Target, a NIPSNAP family protein from Microbacterium (possibly one domain of it): MITCVVTYTIDPARIEAFEAFARAWMDLVDRHGGIHHGYFLPSEGASDEALALFTFPSLADYEVYRTRFGVDPEFIAADRIRDESGCVLRYERTFMRPLLPSDL

Starting binder, a 120-residue nanobody: QVQLQESGGGLVQAGGSLRLSCAASGSSVILLVMGWYRQAPGKQRELVAHSLRSGITYYADSVKGRFTISRDNAKNTVYLQMNSLKPEDTAVYYCNALSEGPGGGYYEYWGQGTQVTVSS

Co-folded model of the target and the binder:
């Protein structure tokens, strides 16, 4: 199991567009072999930071999932939300080994 | 071959309403995404709203709360209800759709456009 941690810098004035982007991506991950653990949005503290976590069985499975980017109509539609609105200013991906409460 | 046909455009006073329709014809291909773009004179074409077949929707900030997209998947038809229209909404409105293509790719379809003019 491998978890992708995505850290976003977002435009706070575009939070509703970011939420639409997030809802589309959670659906896509779940339908394409991953488990999405959710998006975490600004509440207290920094107004422009968000986090997403999702898990695949392996990096190889994640790589197969990545082949849909830029070619699949629904992935293209999700990217157009980000690109048209400008809601995401920057992002970084980190791959980590999950240790979840359900493992206890 | 899919063809998109828009209808419902026209001239309306500011504060008025219009309902755009776009029907897909030609083949029984599944349209995974349907939506609306607009282009005002001298401006770039912009995404107004789209609807995924799953029901997930997006609206541009400039139209949110005033415009509503809906679709009838059985008829491959998408609608745009435009309320509280402003002169800034004046543009040619284009229907857009995406279908699966061969090899995991996609096809993109565009309508001819319908003029919406909002007078002050």
């Amino acid at each position: 199991m491998i978890t992708c941690v995505v850290t976003y810098t977002i435009d706070p004035a575009r939070i509703e567009a970011f939420e639409a982007f997030a809802r589309a991506w959670m659906d896509l991950v779940d339908r394409h072999g991953g488990i999405h653990h959710g998006y975490f949005l600004p509440s207290e503290g920094a107004s422009d930071e968000a986090l997403a976590l999702f898990t695949f069985p392996s990096l190889a499975d994640y790589e197969v999932y990545r082949t849909r980017f830029g070619v699949d109509p629904e992935f293209i539609a999700a990217d157009r939300i980000r690109d048209e609105s400008g809601c995401v200013l920057r992002y970084e991906r980190t791959f980590m080994r999950p240790l979840l409460p359900s493992d206890l | 071959q899919v063809q998109l046909q828009e209808s419902g455009g026209g001239l309306v006073q500011a504060g008025g309403s219009l309902r755009l329709s776009c029907a897909a014809s030609g083949s029984s291909v599944i349209l995974l995404v349907m939506g609306w773009y607009r282009q005002a004179p001298g401006k770039q074409r912009e995404l107004v709203a789209h609807s995924l077949r799953s029901g997930i929707t997006y609206y541009a900030d400039s139209v949110k709360g005033r415009f509503t997209i809906s679709r009838d998947n059985a008829k491959n038809t998408v609608y745009l209800q435009m309320n509280s229209l402003k002169p800034e909404d004046t543009a040619v409105y284009y229907c857009n759709a995406l279908s699966e293509g061969p090899g995991g790719g996609y096809y993109e379809y565009w309508g001819q456009g319908t003029q919406v003019t909002v007078s002050s």

Residues are numbered sequentially along each chain, not by an antibody scheme. The site is mostly helical. One target stretch supplies E16, A17, A20, R23, A24 and D27, and another P73, E74, I76, A77, A78, R80, I81, E84 and S85, with R68 and the G70–D72 loop nearby.

At the start, binder L32, V33, L98 and Y106 gather around target P73, while CDR2 residues H50, L52, I56 and Y58 lie across the two helical stretches. Binder D61, K64 and E108 form salt bridges with target R14, E16 and R80, respectively. Every structure and outcome here comes from a prediction model, and none is measured at the bench. Each mutant is compared with the template, meaning the best design so far.

## Y58I

Y58I decreases predicted affinity. In the template, this CDR2 tyrosine rests against target A17 and I81, and the mutant cannot be placed on the target reliably. Isoleucine is hydrophobic too, but it probably lacks the reach and flat face to span both helices. The template is unchanged.

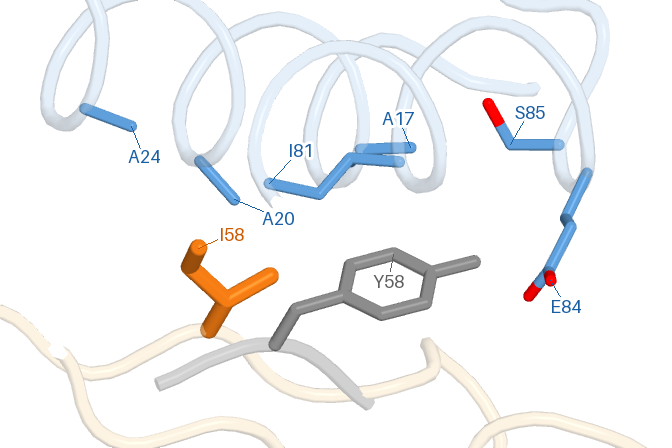
Y58I near target A17, A20 and I81, with the old side chain in gray, the new one in orange and target residues in blue. Dashes in these pictures mark polar contacts in a single prediction; the discussion ignores those that don't recur across predictions.

## L52F

With L52F, the binder is much more likely to bind, by the model. The CDR2 leucine meets only target E74, whereas phenylalanine also reaches A24, A77, A78 and I81. Alanines leave room on a helix surface, and the ring appears to fill that nonpolar hollow. This evidently outweighs the loss of binder V33, H50 and L98 contacts with target P73, I81 and I76, respectively. The mutant becomes the template.

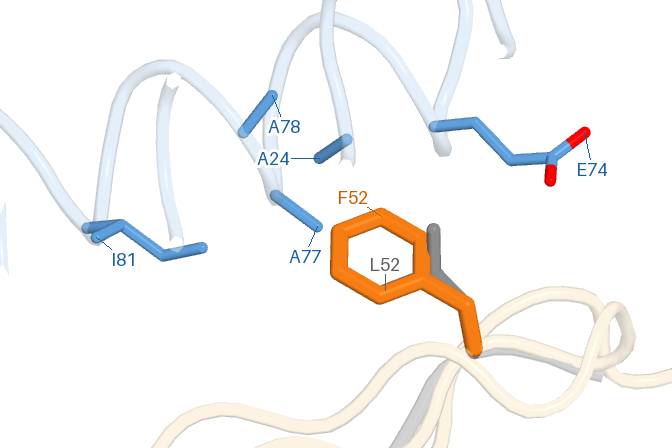
L52F among target A24, E74, A77, A78 and I81.

## V33I

V33I is expected to hurt badly. The CDR1 valine sits against target E74 and A77, and isoleucine keeps both and adds P73. However, binder L32 loses P73, and binder Y58 loses target A17 and A20. The extra carbon seems to shift the whole binder in an already snug spot, so V33 stays.

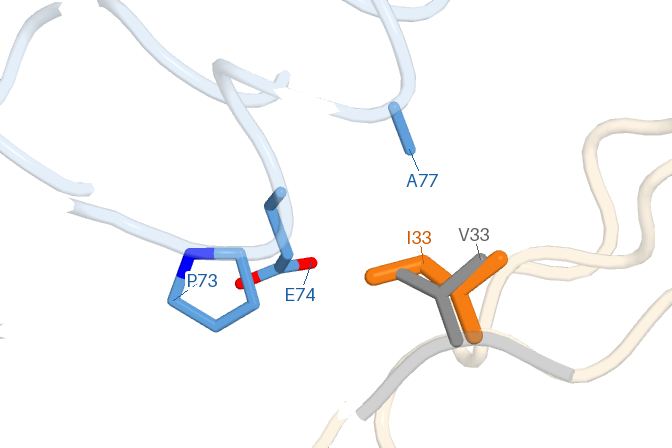
V33I beside target P73, E74 and A77.

## L98R+G105T

Predicted affinity falls sharply with L98R+G105T, both in CDR3. In the template, binder L98 leans on target P73, and G105 only grazes V71 and P73. The model finds no convincing arrangement for the mutant. A charged arginine in a nonpolar contact near target R80 is a plausible cause, though this pair does not separate the swaps. Neither is kept.

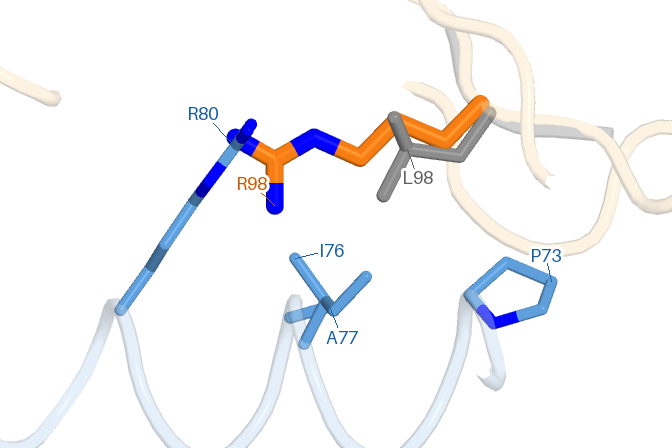
L98R near target P73, I76, A77 and R80, with the mutant overlaid on the template's pose.

## S54F+L98I

S54F+L98I leaves the binder far less likely to bind, by the model. Binder S54 in CDR2 skims target D27 and L98 lies against P73, but the mutant's placement is too uncertain to read contacts from. A bulky ring may not suit the polar edge, or isoleucine's branch near the backbone may spoil the fit at P73. The template stands.

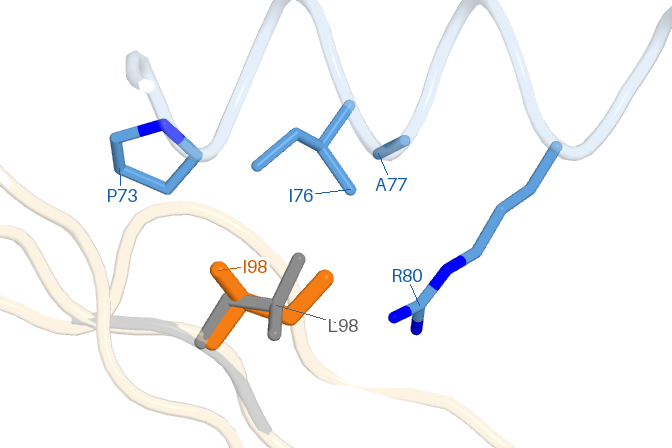
L98I near target P73, I76, A77 and R80, with the mutant superimposed on the template's pose.

## E100N+G104K

E100N+G104K increases predicted affinity. Both CDR3 positions touch the target only lightly. Binder 100 adds target D72 to its brush with P73, and binder 104 adds T67 to R68, V71 and D72. Such faint contacts explain little, but removing an acid and adding a base near the acidic D72 may improve the electrostatics. Both swaps enter the template, with the credit undivided.

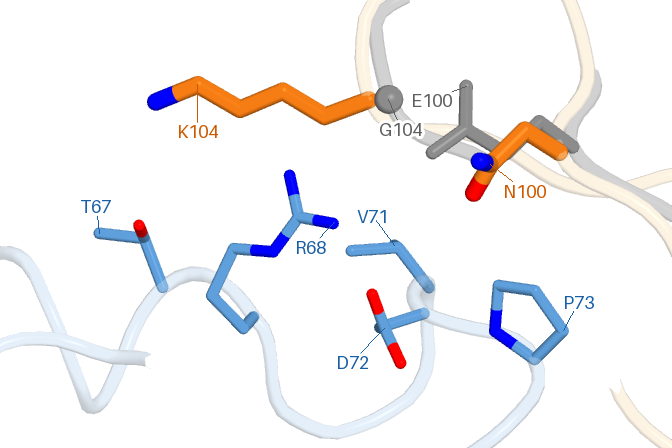
G104K and E100N near target T67, R68, V71, D72 and P73.

## H50D+S54T

Predicted affinity stays about level with H50D+S54T. The binder's histidine contacts target A77 and R80, while the shorter aspartate just reaches A77 and forms no salt bridge with R80. Threonine at binder 54 adds glancing contacts with target R31 and E74 to the one with D27. Either both swaps matter little or they offset each other, and neither is carried forward.

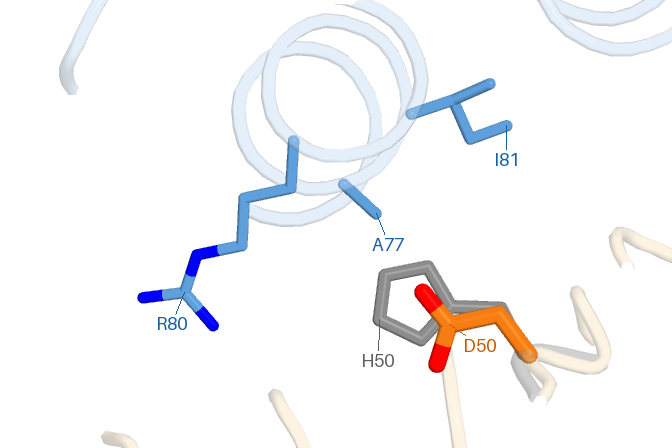
H50D beside target A77, R80 and I81.

## F52L+K104G

F52L+K104G, which restores two starting residues, is expected to hurt greatly. Leucine at binder 52 retains target E74 but gives up A24, A77, A78 and I81, and glycine at 104 loses light contact with T67 and R68. The contacts displaced by L52F return, while binder H50 loses target R80 and I56 loses R23. Given the result of L52F alone, the missing ring probably explains most of the drop. The template keeps F52 and K104.

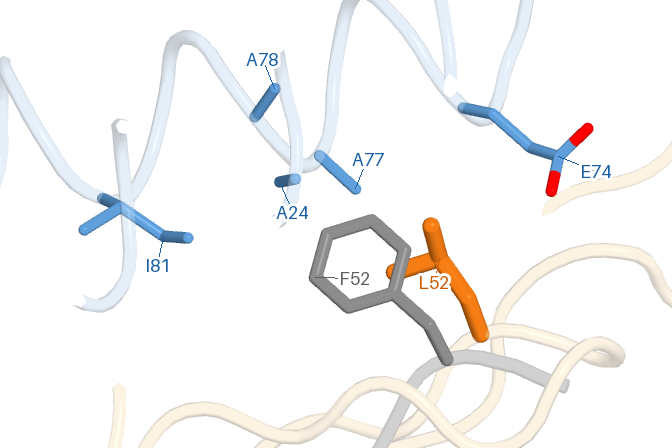
F52L among target A24, E74, A77, A78 and I81.

## L32F+S54G

The model rates L32F+S54G much less likely to bind. Binder L32 in CDR1 covers target P73 and E74, but phenylalanine holds no lasting contact, and glycine at 54 trades a light touch on D27 for one on E74. Binder V33 gains target P73 and R53 gains a backbone hydrogen bond to E74, while binder D61 comes close to the like-charged target E16. The pose seems to shift, perhaps through a poorly fitting ring or a looser CDR2. Both swaps are dropped.

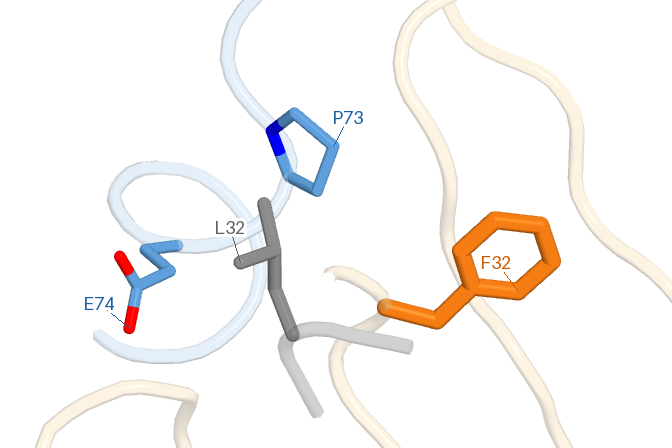
L32F next to target P73 and E74.

## F52Y+S54D

A large fall in predicted affinity follows F52Y+S54D. The template has binder F52 in the alanine-lined hollow and S54 near target D27, and the mutant has no dependable bound structure. Tyrosine could bury a hydroxyl without a partner, and aspartate could repel D27. Either might account for the result, and the template stays.

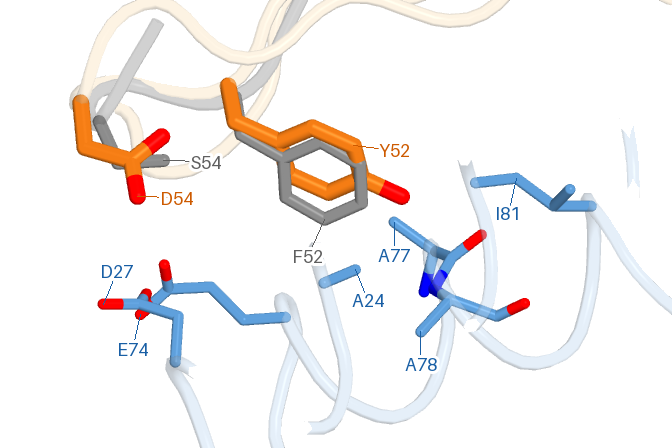
F52Y and S54D near target A24, D27, E74, A77, A78 and I81, with the mutant laid over the template's pose.

## Y58W+N100F

Y58W+N100F is expected to hurt considerably. Binder Y58 spans target A17, A20 and I81, whereas tryptophan loses A17. Phenylalanine at binder 100 makes firmer contact with target P73 than asparagine does, but binder D61 again approaches target E16. One reading is that a larger ring at either position tilts the binder. Neither swap is kept.

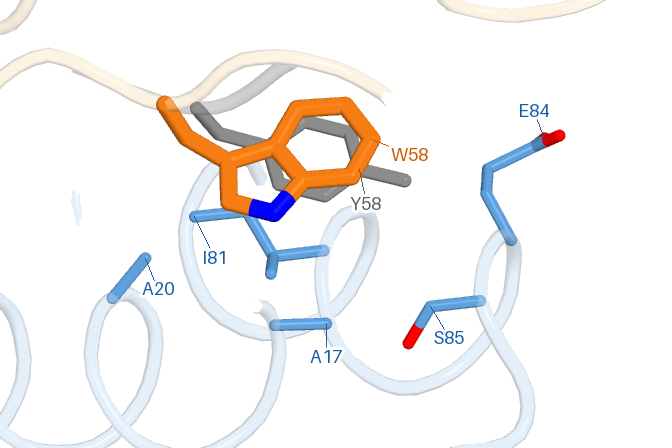
Y58W near target A17, A20, I81, E84 and S85.

## H50Y+G103R

With H50Y+G103R, predicted affinity rises. Tyrosine at binder 50 keeps the histidine's contacts with target A77 and R80 and adds a hydrogen bond to R80. Binder 103 in CDR3 has no persistent contact before or after, although neighboring K104 gains a backbone hydrogen bond to target R68. The tyrosine offers the more direct explanation, but the arginine may contribute through charge or loop shape. This mutant is the new template.

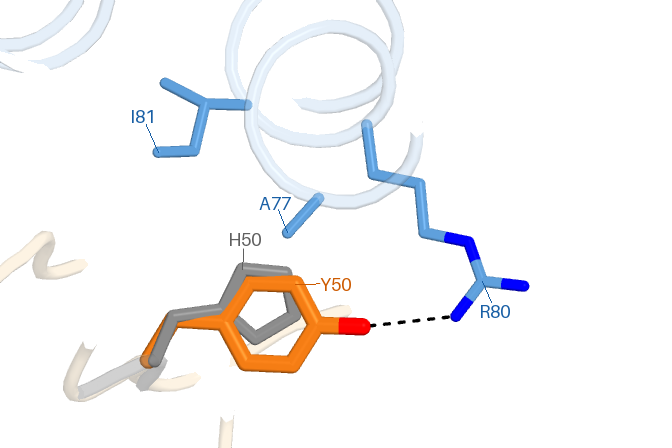
H50Y beside target A77, R80 and I81.

## L32K+G105T

L32K+G105T is about as likely to bind as the template, by the model. Lysine at binder 32 keeps target P73 and E74, presumably because its flexible carbon chain can stand in for leucine. Threonine at 105 brushes target V71 but no longer P73, which binder N100 now contacts more fully. Tolerance of G105T here points toward L98R as the problem in the earlier pair. The template is unchanged.

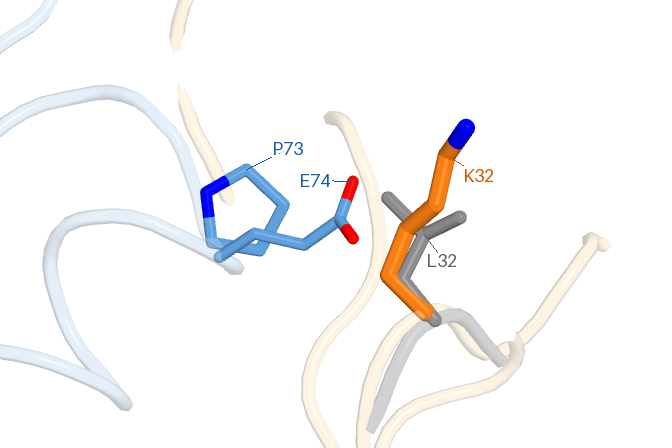
L32K next to target P73 and E74.

## I56V+K104G

I56V+K104G is expected to make little difference. Valine at binder 56 reaches target R23 and A24 just as isoleucine does. Glycine at 104 loses the lysine's packing against target R68 but keeps the backbone hydrogen bond, which needs no side chain. The lysine therefore looks dispensable in this setting, though with no gain the template retains I56 and K104.

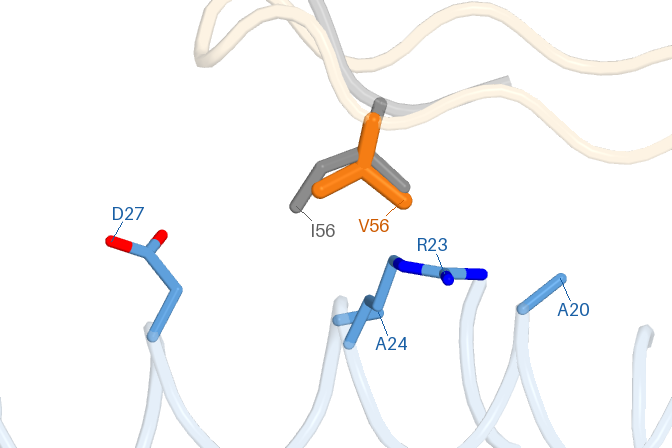
I56V near target A20, R23, A24 and D27.

## Y58R

Predicted affinity drops steeply with Y58R. The binder's tyrosine lies across target A17, A20 and I81, and with arginine the model cannot settle on a complex. A flexible, charged side chain is probably a poor substitute for a flat ring on this nonpolar patch. Y58 stays.

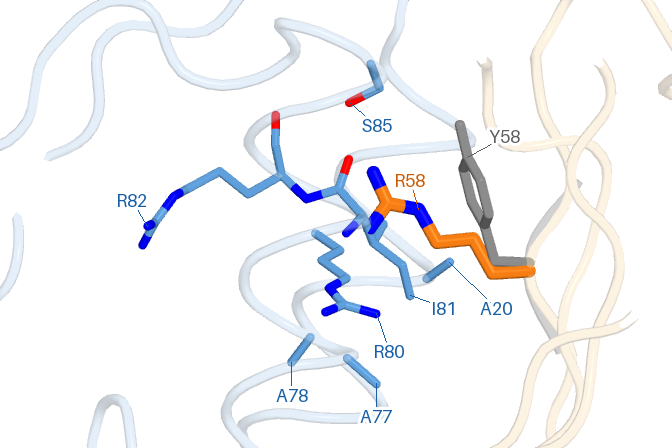
Y58R near target A20, R80, I81 and S85, with the mutant overlaid on the template's pose.

## V33F+Y106S

V33F+Y106S makes binding far less likely, by the model. In the template, binder V33 fits against target E74 and A77, and Y106 in CDR3 covers V71, P73 and I76. The mutant yields no trustworthy placement. Phenylalanine probably crowds a spot where even isoleucine is costly, and serine would remove a broad nonpolar contact, but their shares are unknown. Both are discarded.

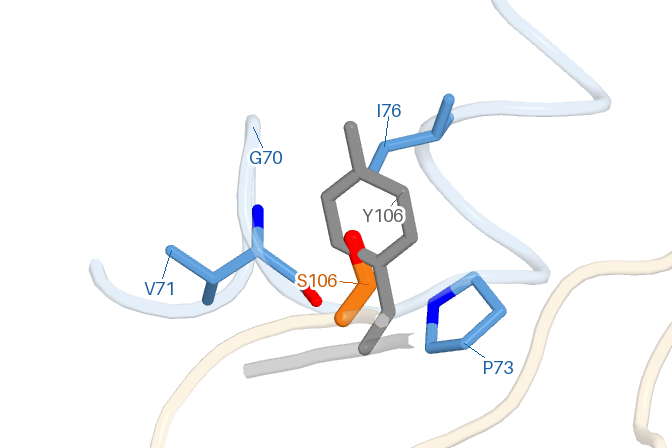
Y106S near target G70, V71, P73 and I76.

## The best design

The best design is the H50Y+G103R mutant, which carries H50Y+L52F+E100N+G103R+G104K relative to the start. Its predicted affinity is much higher than the starting binder's, and its interface is modelled with confidence.

Final sequence: QVQLQESGGGLVQAGGSLRLSCAASGSSVILLVMGWYRQAPGKQRELVAYSFRSGITYYADSVKGRFTISRDNAKNTVYLQMNSLKPEDTAVYYCNALSNGPRKGYYEYWGQGTQVTVSS

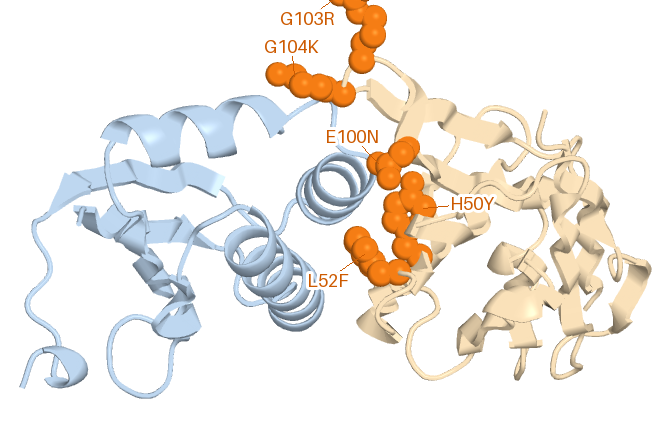
The final complex, with the target in pale blue, the binder in pale orange and side chains that differ from the start as orange spheres.

## What this target wants

The predictions favor well-fitted aromatic rings in CDR2 over the target's alanine-rich helices. The clearest gain is phenylalanine at binder 52, against target A24, E74, A77 and I81. Tyrosine at 58 bridges target A17, A20 and I81, and it outperforms isoleucine and arginine, as well as tryptophan in a paired swap. Tyrosine at 50 adds a hydrogen bond to target R80, although its benefit is seen only alongside G103R.

Around target P73 and A77, the model favors a small valine at binder 33, leucine at 98, tyrosine at 106, and leucine or lysine at 32. The final design also retains binder L47 against target R80 and E84, and salt bridges from binder K64 to target E16 and binder E108 to target R80, none of which is varied here. Binder 56, 104 and 105 appear more forgiving, and a less acidic CDR3 near target D72 may help.

The predictions argue against enlarging binder 33, shrinking the ring at 52, or putting arginine on the nonpolar patch under 58. On weaker evidence from paired swaps, they also disfavor phenylalanine at 32, tyrosine at 52, arginine or isoleucine at 98, serine at 106, and straying from serine or threonine at 54.